Engineer: The target is a putative quinol monooxygenase from Undibacterium arcticum: MNKFVLLVEFQVKPDDLTQFMDLVNANAHASVADEPGCLQFDVMQTLDDPCKVVLYEVYASENAFKEHMAMPHTQSFLAAGKPLVSGQKGLPMSRKAAPPIKHG

The starting nanobody, numbered sequentially along its chain, is: QVQLQESGGGLVQAGGSLRLSCAASGRLSSINILGWFRQAPGKEREFVAAISWSDGRTNYADSVKGRFTISRDNAKNTVYLQMNSLKPEDTAVYYCAAFEFRTYFDYDFYWGQGTQVTVSS

The predicted pose of the binder on its target:
């Protein structure tokens, strides 16, 4: 029952930050809405560098992540977003524990 | 290292059909997905359809589902876009795109030169 987790970091070109955030937010919403295998997709900016955008993505399986990569919303984001960033990297992980979430 | 050549564009009346072709050559072993984007004047390039190279799975933009069909001919390294029930809103330059996804967000797109599709009312 291990979920596939991906932490993605983008370094966004400063002049393109607004456009990139629009694109990545649209992709995040579409991923959760349209993909049964995408369980969570958070978009974050680091506090000391708003051009460093970090994604926290949870998929039901590695196959679900591969399906995500082929989705129309993902392809659109990757194609339009590539020129807007100066660097990117990902850290794939297997989720080993998931205590119950407290609701506020 | 990947070359894409589109063909089949042209002028057609609303309700008509066209078939686009994209011949791929070069180092294709690393290509995961081949597909089509389009760009209308003054608009951003948008996804249309794609086919996964390994298993043939297809995906379509909502605006073209039921009207467009993507297919492939592995022997010719060619991907086709059958466009039926065309609307004036489909008018755009259509670009073939090859997507190479290496490991964990190491990716690239390769683009053709584009072929014009014009749908008159």
């Amino acid at each position: 029952m291990n979920k596939f987790v991906l932490l993605v970091e983008f370094q966004v070109k400063p002049d393109d930050l607004t456009q990139f955030m629009d694109l990545v937010n649209a992709n995040a919403h579409a991923s959760v809405a349209d993909e049964p295998g995408c369980l969570q997709f958070d978009v974050m900016q680091t506090l000391d560098d708003p051009c460093k955008v970090v994604l926290y993505e949870v998929y039901a399986s590695e196959n679900a992540f591969k399906e995500h990569m082929a989705m129309p919303h993902t392809q659109s984001f990757l194609a339009a977003g590539k020129p807007l960033v100066s660097g990117q990297k990902g850290l794939p992980m297997s989720r080993k524990a998931a205590p119950p979430i407290k609701h506020g | 290292q990947v070359q894409l050549q589109e063909s089949g564009g042209g002028l057609v009346q609303a309700g008509g059909s066209l078939r686009l072709s994209c011949a791929a050559s070069g180092r294709l072993s690393s290509i995961n997905i081949l597909g089509w984007f389009r760009q209308a004047p003054g608009k951003e390039r948008e996804f249309v359809a794609a086919i996964s190279w390994s298993d043939g799975r297809t995906n379509y933009a909502d605006s073209v589902k039921g009207r467009f069909t993507i297919s492939r001919d592995n022997a010719k390294n060619t991907v086709y876009l059958q466009m039926n029930s065309l609307k004036p809103e489909d008018t755009a330059v259509y670009y073939c795109a090859a997507f190479e996804f290496r490991t964990y967000f190491d990716y690239d797109f390769y683009w053709g030169q584009g072929t014009q599709v014009t749908v008159s009312s």

Analyst: All structures and outcomes here are computed predictions, plausible but unconfirmed by measurement.

Engineer: The first mutant has S52A and Y107V. Binder S52, in CDR2, grazes target A70. Y107, in CDR3, rests against target L78, K82 and Q88, with a backbone hydrogen bond to K82. Are these changes likely to hurt?

Analyst: Yes, predicted binding falls sharply, with no reliable pose. Valine may be too short to replace the ring. The starting design remains the reference.

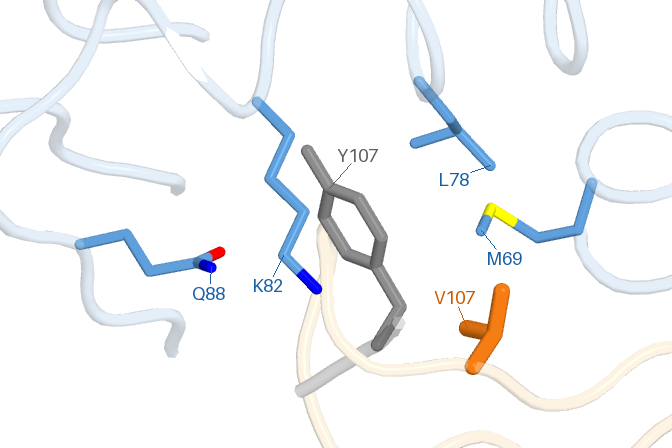
Y107V near target L78, K82 and Q88, with the old side chain gray, the new one orange and the target blue. The close-ups each come from a single predicted structure, whose polar contacts are dashed; the text follows the consensus of the predictions, so the two can differ.

Engineer: Take F99S, Y107A and D108W, all in CDR3. F99 touches target M69 and L78, and D108 forms a salt bridge with target K82. I claim this mutant has better predicted binding. Agree?

Analyst: Disagree; it is predicted to bind far worse and has no dependable placement. Losing two rings and a charge pair together could explain that.

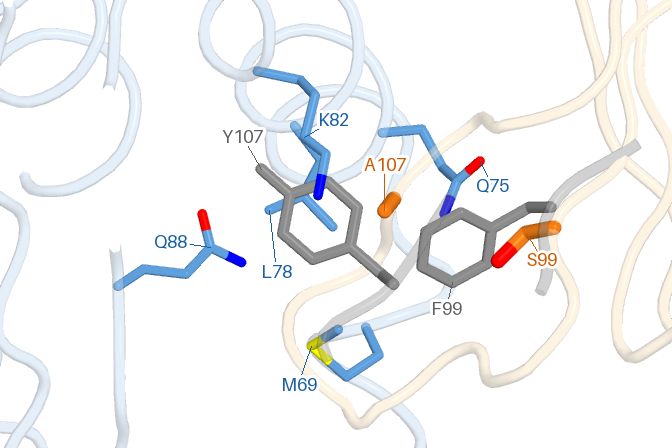
Y107A and F99S, laid onto the reference pose, near target M69, L78 and K82.

Engineer: What is your estimate for S52R with F109L? CDR3's F109 lies against the target's helical Q75, L78 and A79.

Analyst: Much weaker binding, by this estimate, and no convincing pose. Arginine may crowd target A70, or leucine may cover the helix less well.

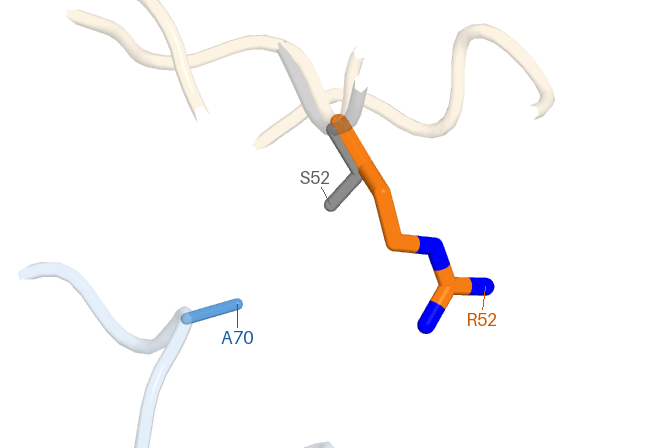
S52R, laid onto the reference pose, beside target A70.

Engineer: How does binding shift with Y107H and F109Y, which replace both rings touching target L78?

Analyst: The prediction shifts far downward, leaving the pose uncertain. Both remain aromatic, but this greasy patch may not tolerate their altered size and polarity.

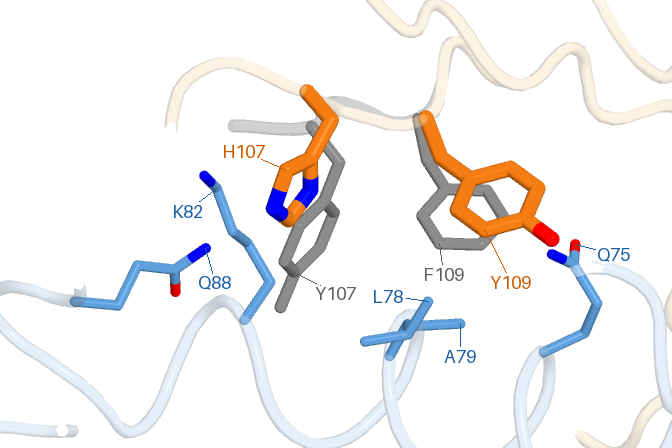
Y107H and F109Y, laid onto the reference pose, near target L78, A79 and K82.

Engineer: CDR3's F105 contacts target L6, V8, F10 and F65, and its backbone hydrogen-bonds to target Q88. Would F105I with Y107L hurt?

Analyst: Yes, severely, in the model, and no clear pose emerges. Both stay hydrophobic, so shape probably matters too.

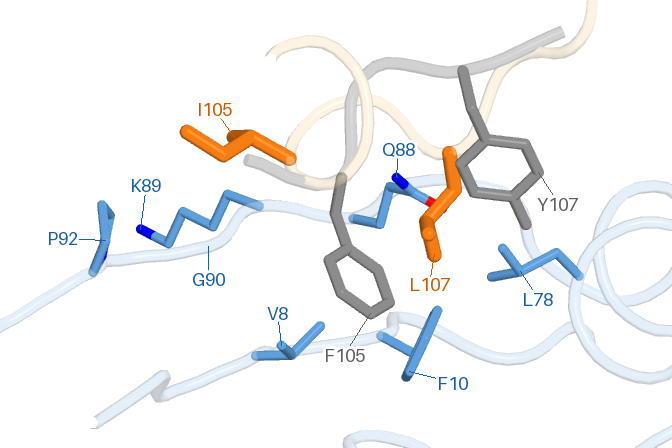
F105I and Y107L near target V8, L78 and Q88.

Engineer: CDR3's F101 touches target F65 and M69. Suppose I say F101Y, F105Y and Y107D make a better binder in the model.

Analyst: I disagree; expected binding is far worse, without a trustworthy pose. All three add polarity against oily surfaces, where shedding water is probably costly.

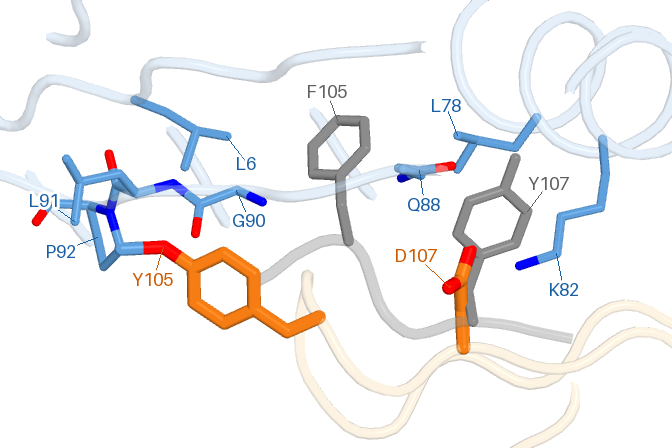
F105Y and Y107D near target L6, L78 and K82.

Engineer: Do S52A, F99R and F105R strengthen, weaken or preserve binding? The last two replace rings on hydrophobic target residues.

Analyst: They weaken it greatly, as modelled, and no pose is credible. Burying two positive charges there is a likely cause.

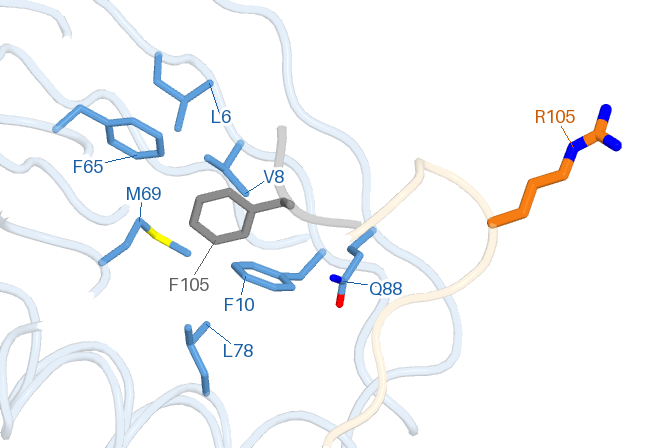
F105R, laid onto the reference pose, near target L6, V8, F10 and F65.

Engineer: Which way does binding move with I33L and F105A? CDR1's I33 touches target A70, and F105 reaches the target's strands.

Analyst: Upward, by prediction, so this becomes the reference. L33 touches target Q75 as well as A70. A105 keeps the backbone bond to target Q88 and meets K89, but gives up the ring's contacts, while binder F101 leaves target F65. Leucine's reach may help, or alanine may let the loop settle more easily.

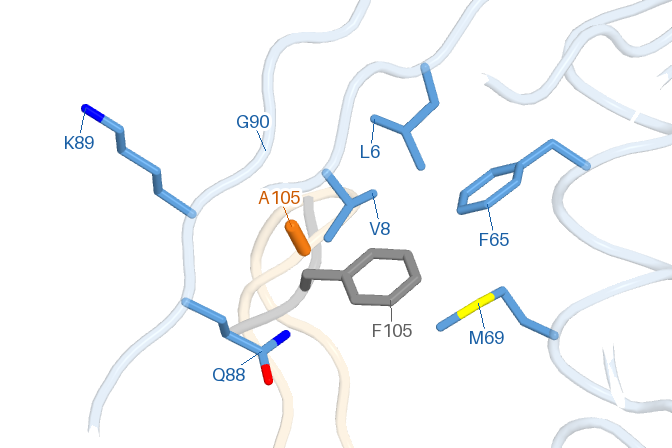
F105A near target V8, F65, Q88 and K89.

Engineer: In CDR3, T103 has no lasting target contact and D108 pairs with target K82. Is T103G with D108E harmful?

Analyst: No, it should help predicted binding, and both carry forward. E108 keeps the salt bridge, G103 makes no steady contact, and binder F101 regains target F65. Glycine's flexibility or glutamate's length could ease the fit.

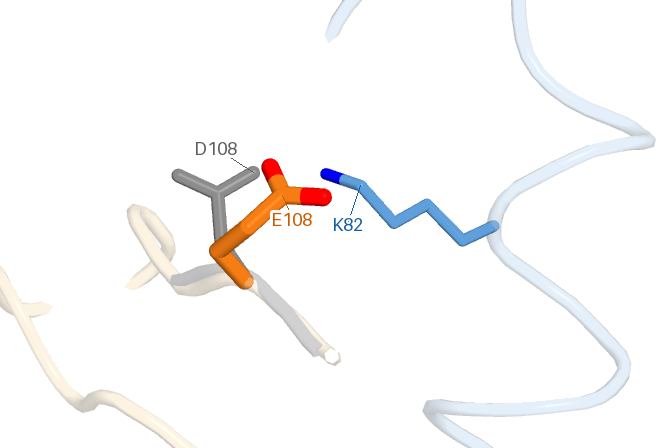
D108E beside target K82.

Engineer: Neither D55 nor T58, in CDR2, steadily touches the target. My claim is that D55N with T58L improves predicted binding.

Analyst: Disagree; the prediction is about equal, so the reference stays. Neither new residue engages the target either, which probably explains it.

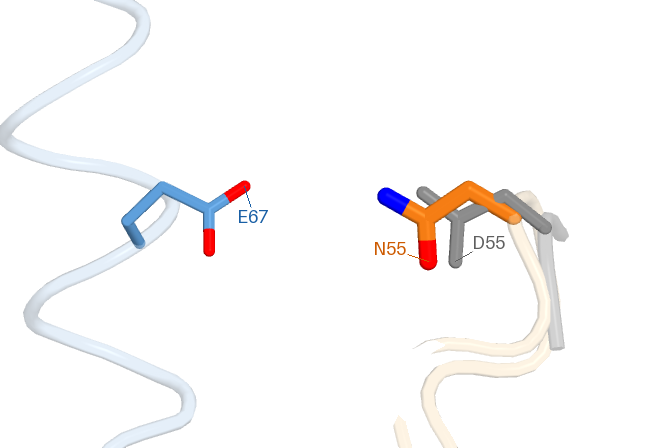
D55N with target E67.

Engineer: How would you rate F99W with A105L? Binder F99 now touches target M69, Q75 and L78, while A105 sits by Q88 and K89.

Analyst: Much weaker, by this estimate. W99 keeps those partners, and L105 touches target V8, K89 and G90 but loses the bond to Q88. Binder Y104 also leaves target L6, and F109 leaves Q75. The added bulk may displace the loop.

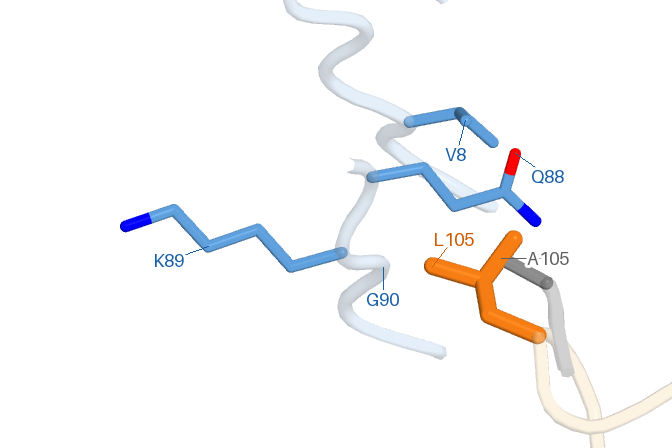
A105L near target V8, Q88, K89 and G90.

Engineer: CDR3's Y104 lies against target F4, L6, F65 and P92 and hydrogen-bonds to E62. Does F99Y with Y104R shift binding?

Analyst: Steeply downward, in the model, with no reliable pose. Arginine may suit that hydrophobic patch poorly, and the new hydroxyl at 99 may lack a partner.

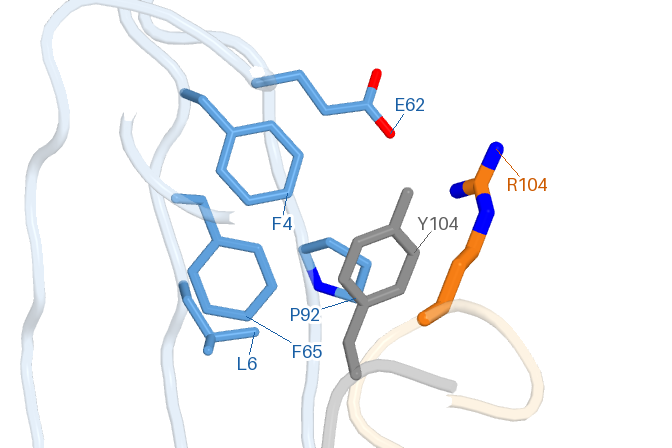
Y104R near target F4, L6, E62, F65 and P92.

Engineer: Is Y104R damaging when paired with L33I, which reverts the residue touching target A70 and Q75?

Analyst: Yes, this mutant is predicted to bind worse. R104 forms a salt bridge with target E57 and touches L6, V8 and F65, but loses F4, P92 and E62. I33 loses target Q75, and binder F47 its backbone bond to target S76. The new charge pair apparently cannot compensate.

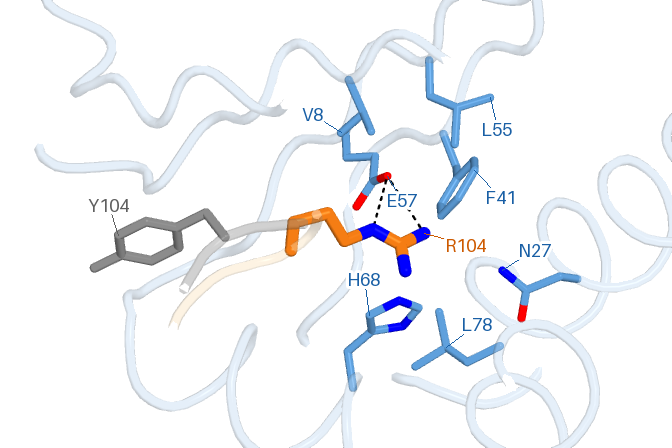
Y104R near target V8, L55 and E57.

Engineer: Y104F removes the hydroxyl facing target E62, and A105L enlarges the residue beside target Q88. A better predicted binder, would you agree?

Analyst: No, it is predicted to be far worse. F104 retains only target F65 and P92, and L105 only K89. Binder Y107 also loses target K82 and Q88. Both mutants with leucine at 105 lose its bond to Q88, suggesting a poor fit, though neither isolates that change.

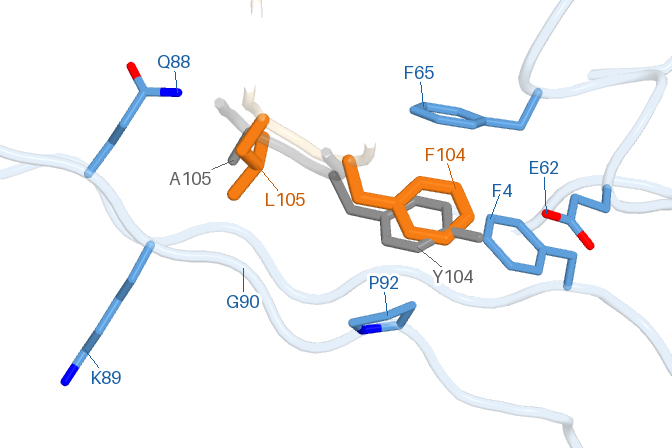
Y104F and A105L near target E62, F65, Q88 and K89.

Engineer: What do you estimate for F99I with F109H? Both old rings touch target Q75 and L78.

Analyst: Weaker computed binding. H109 hydrogen-bonds to target Q75 and keeps L78 and A79, but I99 holds only Q75, and binder Y107 stops packing against target K82. The lost hydrophobic cover probably outweighs the new bond.

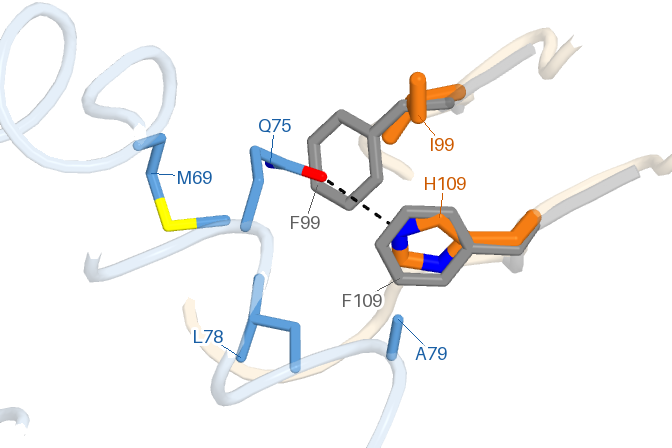
F109H and F99I near target M69, Q75, L78 and A79.

Engineer: How does binding respond to S52I, D55N and F101L? Binder S52 and D55 have no steady contacts, while F101 touches target F65 and M69.

Analyst: It shifts upward in the prediction, and all three are kept. I52 now rests on target A70, L101 keeps only M69, and N55 stays free. Binder R57 loses its salt bridge to target E67, and F99 leaves M69. Isoleucine's new hydrophobic contact may contribute, but the contacts alone don't explain the gain.

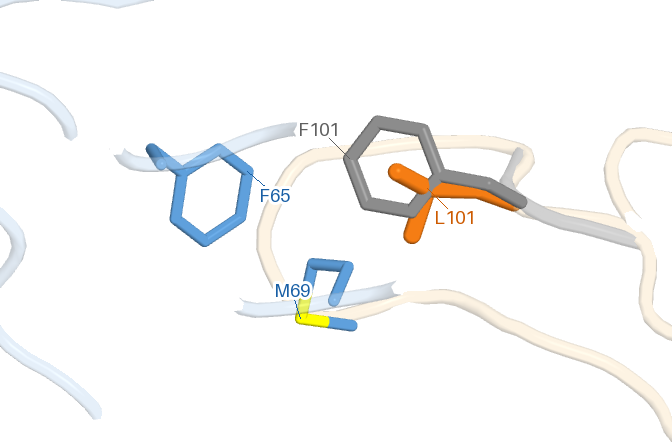
F101L near target F65 and M69.

Engineer: Which design is best overall, and what does this target want?

Analyst: That last mutant, with I33L, S52I, D55N, F101L, T103G, F105A and D108E. It has a confidently modelled interface and far better predicted binding than the start: QVQLQESGGGLVQAGGSLRLSCAASGRLSSINLLGWFRQAPGKEREFVAAIIWSNGRTNYADSVKGRFTISRDNAKNTVYLQMNSLKPEDTAVYYCAAFELRGYADYEFYWGQGTQVTVSS

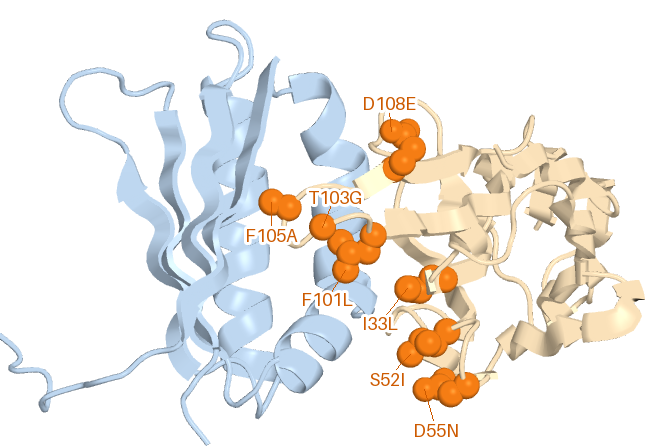
The final complex, with the target pale blue, the binder pale orange and the changed side chains as orange spheres.

Analyst: The predictions favor hydrophobic cover along the target's helices. Binder F99, Y107 and F109 surround target L78, while framework F37, F47 and W111 cover P72, Q75 and A79. Aliphatic residues at binder 33, 52 and 101 suit target A70 and M69.

They also favor tyrosine at binder 104, with its ring on target F4, L6, F65 and P92 and a hydrogen bond to E62. Binder 105 does well as a small residue whose backbone bonds to target Q88, and 108 as an acid paired with target K82.

Avoid leucine at 105, charges on the hydrophobic patches, and replacing the rings at 99, 104, 107 or 109. Every such mutant has weaker predicted binding, although the changes come in groups, so each one's share remains uncertain.